# Shaping a nanobody to the surface of HPr

The nanobody covers a patch of the Bacillota phosphocarrier protein HPr where a polar strand leads through a short loop into a helix bearing hydrophobic side chains, with another helix alongside.

Target sequence: MKSKIVEVKNATGLHARPASGFAKLATAQKCEVFLEKDGNKINAKSILGILTLAIGQGSKVTIITDGVNEEASLKELVDFVGQLED

Starting nanobody: QVQLVESGGGMVQPGGSLRLSCAASGFTLSDYNSSWVRRAPGKGPEWVSTINSETGSTSYADSVKGRFTISRDNAKNTLYLQMNSLKPEDTALYYCATERISGDELEIHWGQGTQVTVSS

This is the structural model for those sequences.
Amino acid sequence: MKSKIVEVKNATGLHARPASGFAKLATAQKCEVFLEKDGNKINAKSILGILTLAIGQGSKVTIITDGVNEEASLKELVDFVGQLED
Amino acid sequence: QVQLVESGGGMVQPGGSLRLSCAASGFTLSDYNSSWVRRAPGKGPEWVSTINSETGSTSYADSVKGRFTISRDNAKNTLYLQMNSLKPEDTALYYCATERISGDELEIHWGQGTQVTVSS
Repeated sequence: MKSKIVEVKNATGLHARPASGFAKLATAQKCEVFLEKDGNKINAKSILGILTLAIGQGSKVTIITDGVNEEASLKELVDFVGQLED
Repeated sequence: QVQLVESGGGMVQPGGSLRLSCAASGFTLSDYNSSWVRRAPGKGPEWVSTINSETGSTSYADSVKGRFTISRDNAKNTLYLQMNSLKPEDTALYYCATERISGDELEIHWGQGTQVTVSS
């Protein structure tokens, strides 16, 4: 299991298209993928899970990967969040 | 016409069990990721469980893991949530919801919800 805290900087956060993009990327990973905010952990392969966290601009969230290729998967997911623009 | 209708809620004592159903019409449930989301009084929505359309894999919030089971009956086009060892903190309006990305389109459907009340 690997994890990293990231700050979400784009204007819409992980709502709408960014949420669906993150979930698509997470679903492509061989490992489990979770997001955690304010003590709430959800399965990041579910868009509905992501939306319930209400991740807005400036939110700090933990990305968690657990399983096959977890380190490489974590890097890819962290980079995705860091590259969001809107 | 797309519709999700939840049922099976009710009042139960702590330690009890309930089985929620969510009947889908107007679309094929197994083409979508399906989730249960609950909303306790005065609180925002809380993700409970998801079943993945492609893999059939299931996942649960830590607060319900080991007590709740999501399942799907494709022949009946129905999603289920078996809830065991219920606690007062499980009291909420429970919604079923589905999601699919088709091209650039995000498609989400919600039911009206079914009330679960756990109290002595």

Numbering is sequential along each chain, with no antibody scheme. On the target, K41 to N43 lie in the strand, K45 and S46 in the loop, I47 to T52 in the following helix, and S20 and K24 in its neighbor. All structures and binding outcomes here are computed predictions, not experimental findings. Mutations are always in the binder.

## 1. E99P and I101T

Is E99P with I101T a gain or a loss for binding? A large loss is predicted against the starting design.

In CDR3, binder E99 hydrogen-bonds to target S46 and the backbone of I47 and L48, while binder I101 rests against target S20, K24 and I47. The variant cannot be placed reliably. Proline cannot make those hydrogen bonds and threonine offers less hydrophobic surface, so either may contribute.

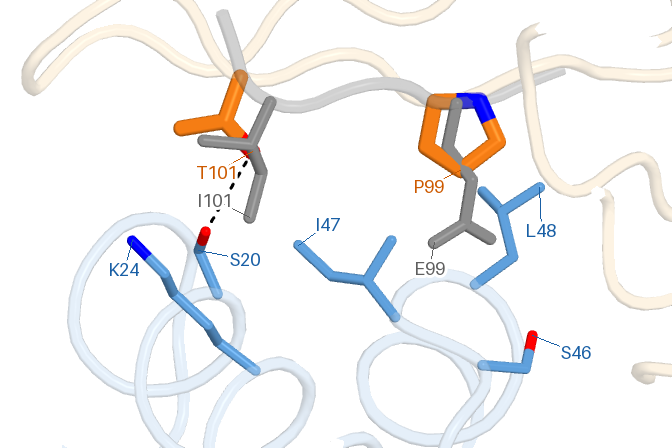
E99P and I101T, with old side chains gray, new ones orange, and target S20, K24, S46, I47 and L48 blue. Here and below, any dashes link polar atoms that lie close in one sampled model; only those that persist from model to model count as bonds in the text.

## 2. S35G and I101L

What do S35G and I101L do to affinity? They are predicted to raise it, making this the best design so far.

Binder L101 keeps target S20 but leaves K24 and I47, and G35 only grazes target L48. Binder W47 gains contact with that leucine, while S59 and E99 lose hydrogen bonds to target N43 and S46, respectively. These contacts do not readily explain the gain.

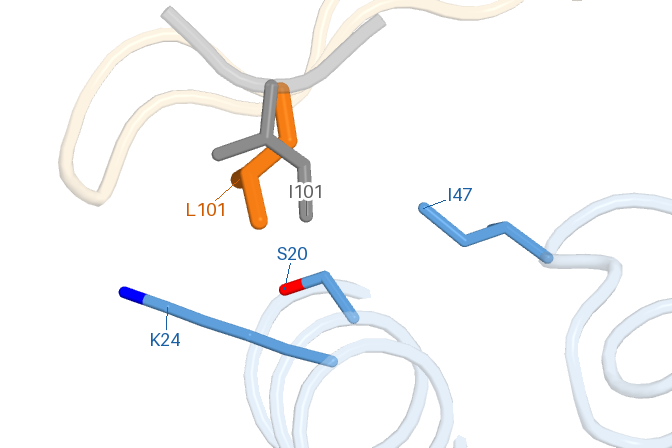
I101L beside target S20, K24 and I47.

## 3. G35S, N52L and E54I

Are G35S, N52L and E54I tolerated without loss of affinity? Yes, predicted affinity even improves, and all three carry forward.

In CDR2, L52 now lies against target K45, plausibly using the lysine's hydrocarbon stem; N52 had no lasting partner, and position 54 has none either way. The restored S35 grazes target S46 and L48. Binder S59 and E99 recover their hydrogen bonds, while T50 loses its bond to target S46. No single mutation can take the credit.

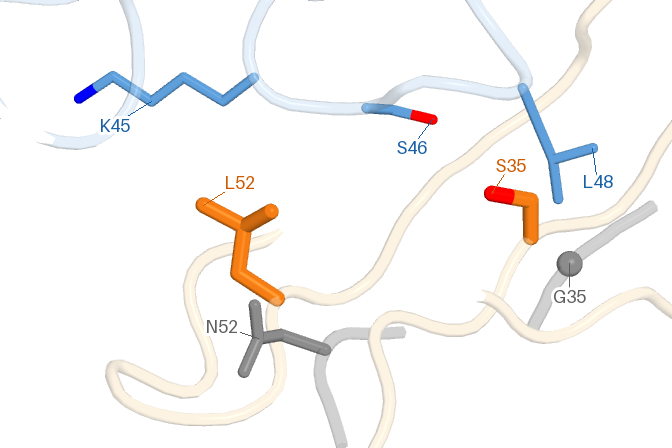
G35S and N52L with target K45, S46 and L48.

## 4. Y32F, I54T, T58P and S102R

Should the Y32F, I54T, T58P and S102R variant be considered a downgrade? No, it is a predicted upgrade and becomes the best design so far.

None of these positions holds a lasting contact with HPr before or after, so the contacts leave the improvement unexplained.

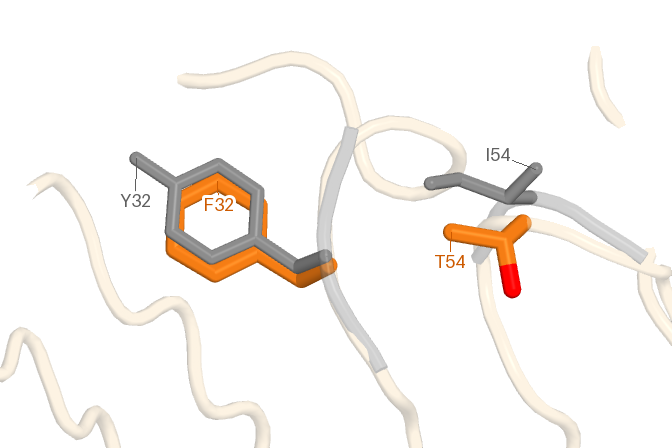
Y32F and I54T, with no target residue near enough to draw.

## 5. T50V, A97W and I108F

Do T50V, A97W and I108F improve complementarity? No, modelled binding worsens sharply.

Binder W97 presses on target L48, which alanine only brushed, and F108 keeps contact with it. Position 50 shifts from target S46 to N43. Binder V37, L101 and W110 lose target T52, S20 and L48, respectively, suggesting that added bulk displaces the surrounding interface.

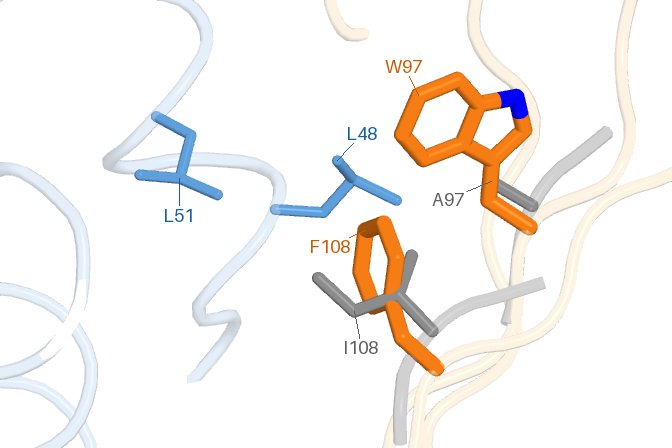
I108F and A97W beside target L48 and L51.

## 6. S35I and E99V

Would you call S35I with E99V a gain or a loss? Seemingly a heavy loss, by prediction.

No dependable bound arrangement emerges. Valine cannot replace E99's side-chain hydrogen bonds, and isoleucine may crowd target S46 and L48, which binder S35 only skims.

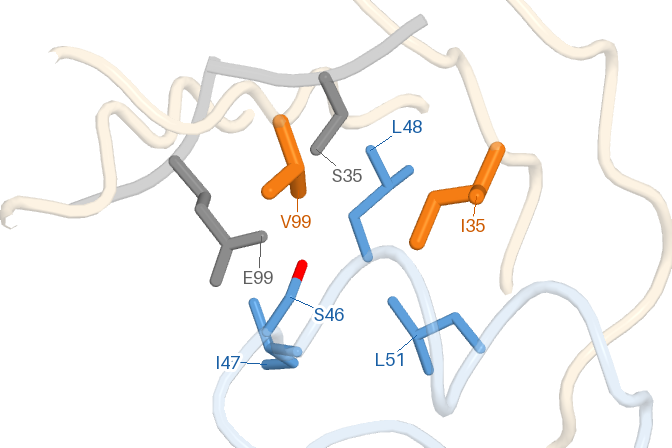
E99V and S35I with target S46, I47, L48 and L51.

## 7. S35L and I108F

How do S35L and I108F affect affinity? They are predicted to lower it greatly.

Binder L35 settles against target L48, and F108 extends from that leucine to target I47, which binder L101 also reaches. However, binder T50 leaves target S46, and binder K65 approaches the likewise positive target K41. Larger side chains here may shift the nanobody unfavorably.

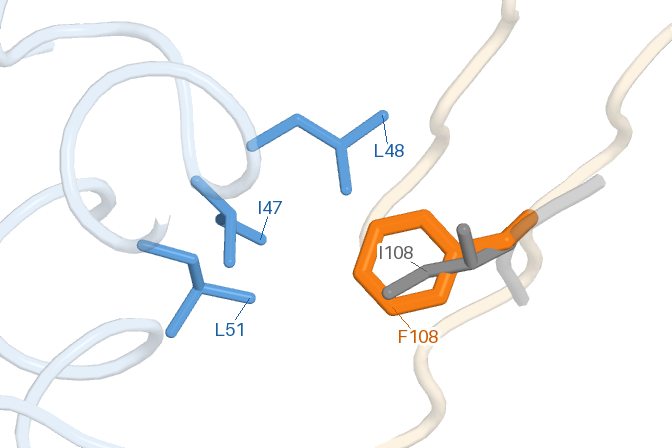
I108F beside target I47, L48 and L51.

## 8. L52S and L106N

Can the binder take L52S and L106N without losing affinity? No, much of its predicted affinity is lost.

Binder S52 gives up target K45, and N106 trades hydrophobic contact with target I47 for a hydrogen bond to target S20. Binder V37, T50 and L101 also lose contacts. The new bond seems poor compensation for the lost packing.

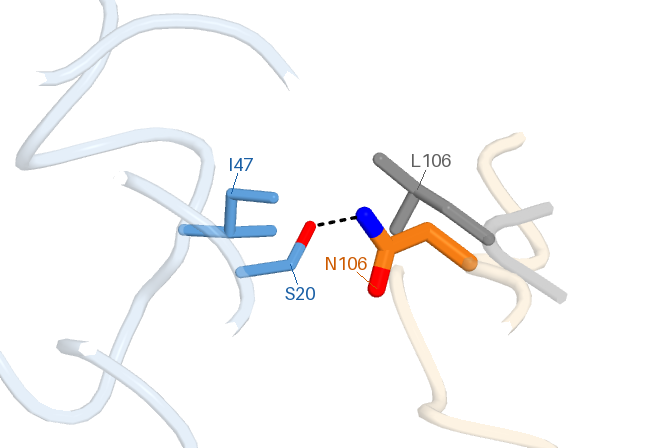
L106N with target S20 and I47.

## 9. S34A, T55D, E99D and R102V

Is the S34A, T55D, E99D and R102V variant a downgrade from the best design so far? Yes, a steep one in the prediction.

Binder D99 keeps the negative charge and the hydrogen bonds to target S46 and the I47 backbone, but misses the L48 backbone. Binder T50 also leaves target S46. The other mutated positions have no lasting contacts, so aspartate's shorter reach is a plausible cause.

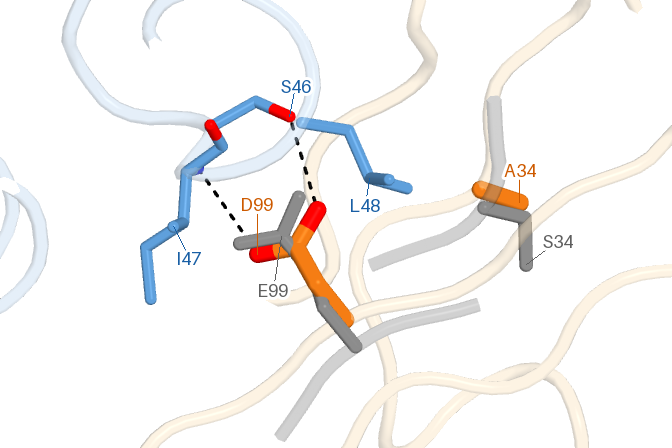
E99D and S34A with target S46, I47 and L48.

## 10. N33Y, T50H, T98M and E99Y

Do N33Y, T50H, T98M and E99Y give a better fit? No, computed binding is far worse.

Beforehand, binder N33 skims target K45 and S46, T50 rests on target S46, and T98 skims target L48. With all of them enlarged and E99 replaced, the nanobody's placement is uncertain. Crowding and lost hydrogen bonds are both possible reasons.

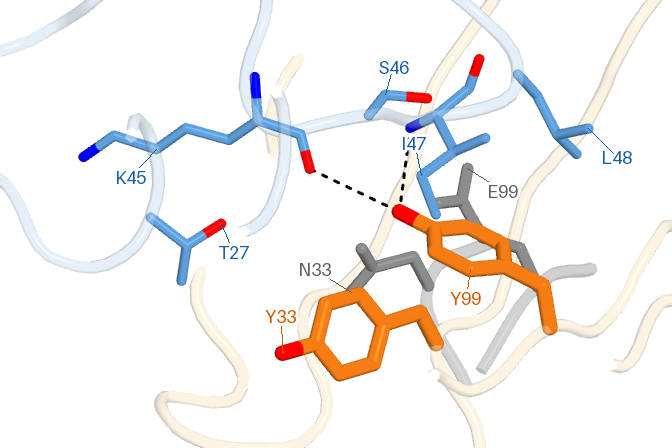
E99Y and N33Y with target T27, K45, S46, I47 and L48.

## 11. S34A, P58I and E99D

In your view, do S34A, P58I and E99D amount to a gain or a loss? The prediction is a large loss.

Binder positions 34 and 58 remain without steady partners. D99 still hydrogen-bonds to target S46, but not to the backbone of I47 or L48, and binder T50 again loses contact. A new hydrogen bond from binder S57 to target E32 apparently cannot compensate.

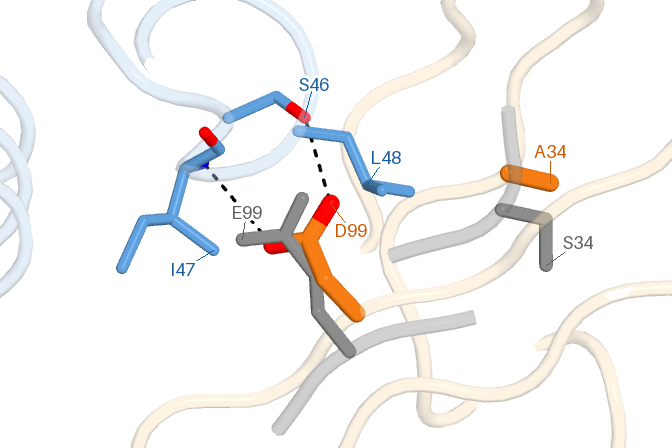
E99D and S34A, shown with target S46, I47 and L48.

## 12. S59W, L101V, G103L and L106F

What happens to affinity with S59W, L101V, G103L and L106F? It is expected to fall steeply.

Binder W59 spreads over target E32, F34 and N43 but forfeits serine's hydrogen bond to N43. V101 keeps target K24 and loses S20, the L103 backbone hydrogen-bonds to target K24, and F106 adds target A16 and S20 to I47. Binder V37 leaves target T52. The wider coverage may come at the expense of the existing fit.

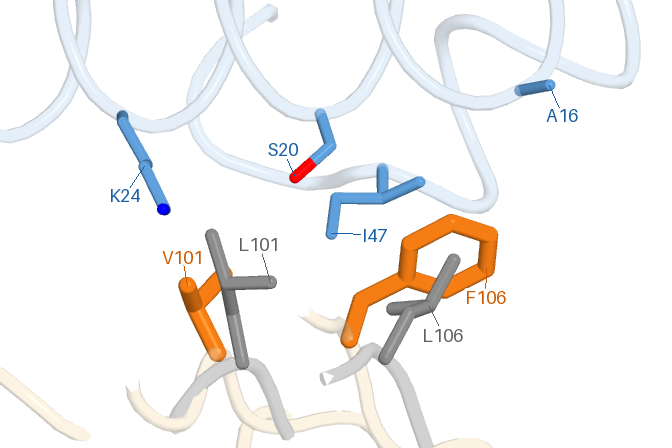
L106F and L101V with target A16, S20, K24 and I47.

## 13. F32Y and S34A

Are F32Y and S34A tolerated? Yes, predicted affinity is about unchanged, and the best design so far stays as it is.

Neither position engages HPr steadily, before or after. This suggests that S34A is not the main problem in variants 9 and 11.

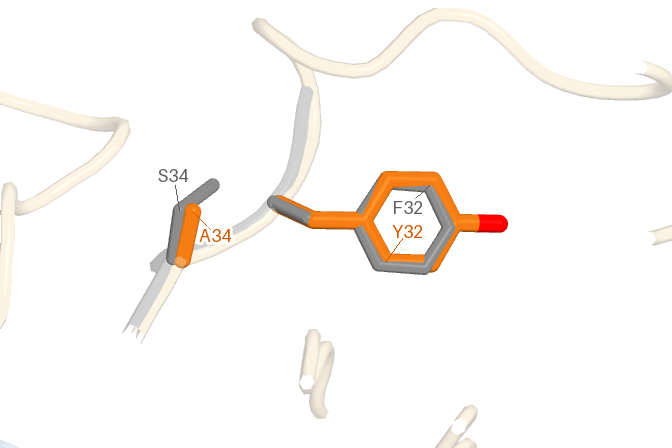
F32Y and S34A, with no target residue close enough to show.

## 14. S59T and E99Y

Should we count S59T with E99Y as a downgrade? Yes, a severe one is predicted.

As with the earlier tyrosine at 99, no trustworthy complex emerges. Threonine retains a hydroxyl like the one S59 offers target N43, so losing glutamate's hydrogen bonds seems the likelier cause.

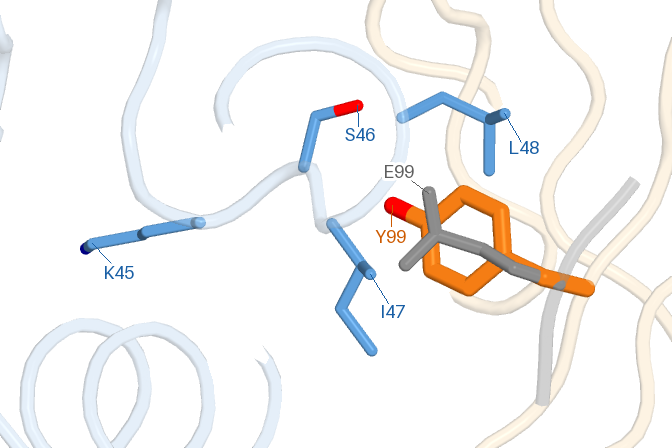
E99Y with target K45, S46, I47 and L48.

## 15. T54A, T55D and E99D

Do T54A, T55D and E99D make the interface more complementary? No, predicted binding worsens greatly.

Binder positions 54 and 55 still lack lasting contacts. D99 holds target S46 but loses the backbone hydrogen bonds to I47 and L48, and binder T50 loses its packing. Every variant with this aspartate gives up backbone bonding, suggesting that charge without reach is insufficient.

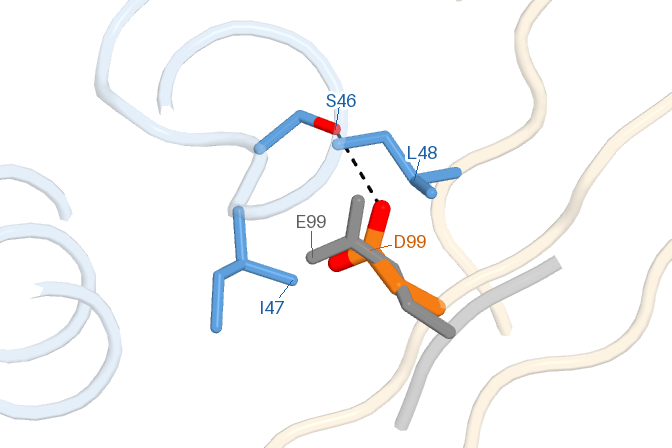
E99D beside target S46, I47 and L48.

## 16. T50S and E99M

Does binding gain or lose from T50S and E99M? It is predicted to lose heavily.

The variant has no reliable placement. Methionine has length but lacks glutamate's carboxylate, and T50S removes a methyl group from a residue resting on target S46. Either could matter.

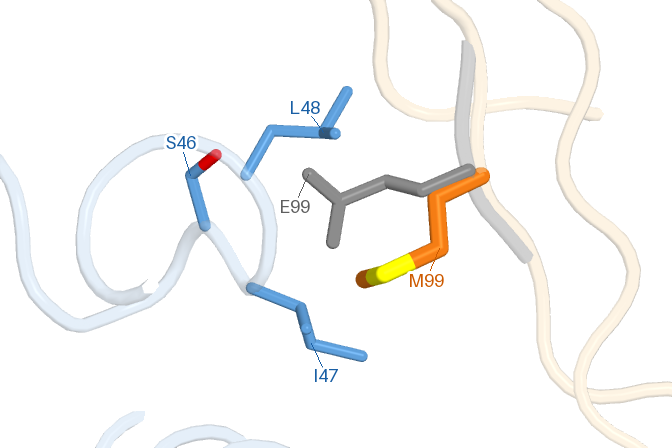
E99M laid onto the earlier design's pose, with target S46, I47 and L48.

## What HPr wants from a binder

The overall best is variant 4, predicted to bind far better than the start, with a confidently modelled interface. Its net mutations are Y32F, N52L, E54T, T58P, I101L and S102R.

Final sequence: QVQLVESGGGMVQPGGSLRLSCAASGFTLSDFNSSWVRRAPGKGPEWVSTILSTTGSPSYADSVKGRFTISRDNAKNTLYLQMNSLKPEDTALYYCATERLRGDELEIHWGQGTQVTVSS

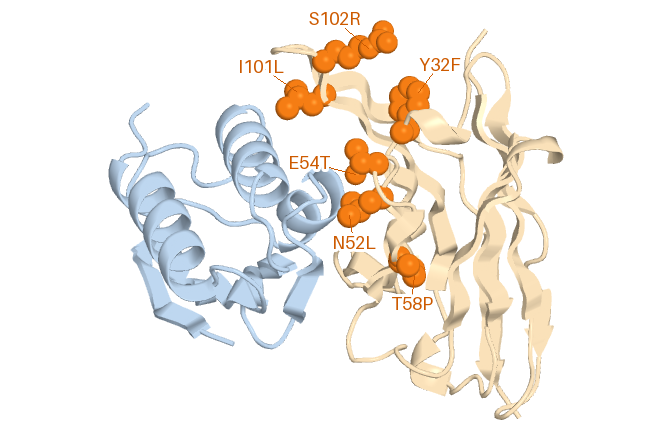
The final complex, with the target pale blue, the binder pale orange, and side chains that differ from the start as orange spheres.

The predictions favor glutamate at binder position 99, hydrogen-bonding to target S46 and the backbone of I47 and L48. A helix's first turn exposes backbone NH groups, which likely suits a carboxylate with enough reach. Every variant replacing E99 fares far worse, although none changes it alone.

Around it, they favor aliphatic side chains: binder L52 on target K45, L101 on target S20 and K24, L106 on target I47, and I108 on target L48. In the framework, W110 also covers target L48, V37 meets target T52, and W47 spans target I42, N43, G49 and T52. Small hydroxyl-bearing residues suit the polar stretch, with binder T50 against target S46 and S59 hydrogen-bonded to target N43, while binder D62 forms a salt bridge with target K41.

Judging from combined mutations, the predictions disfavor shortening or neutralizing E99, making binder positions 52 and 106 polar together, and adding bulk around target L48 from binder positions 35, 97 and 108.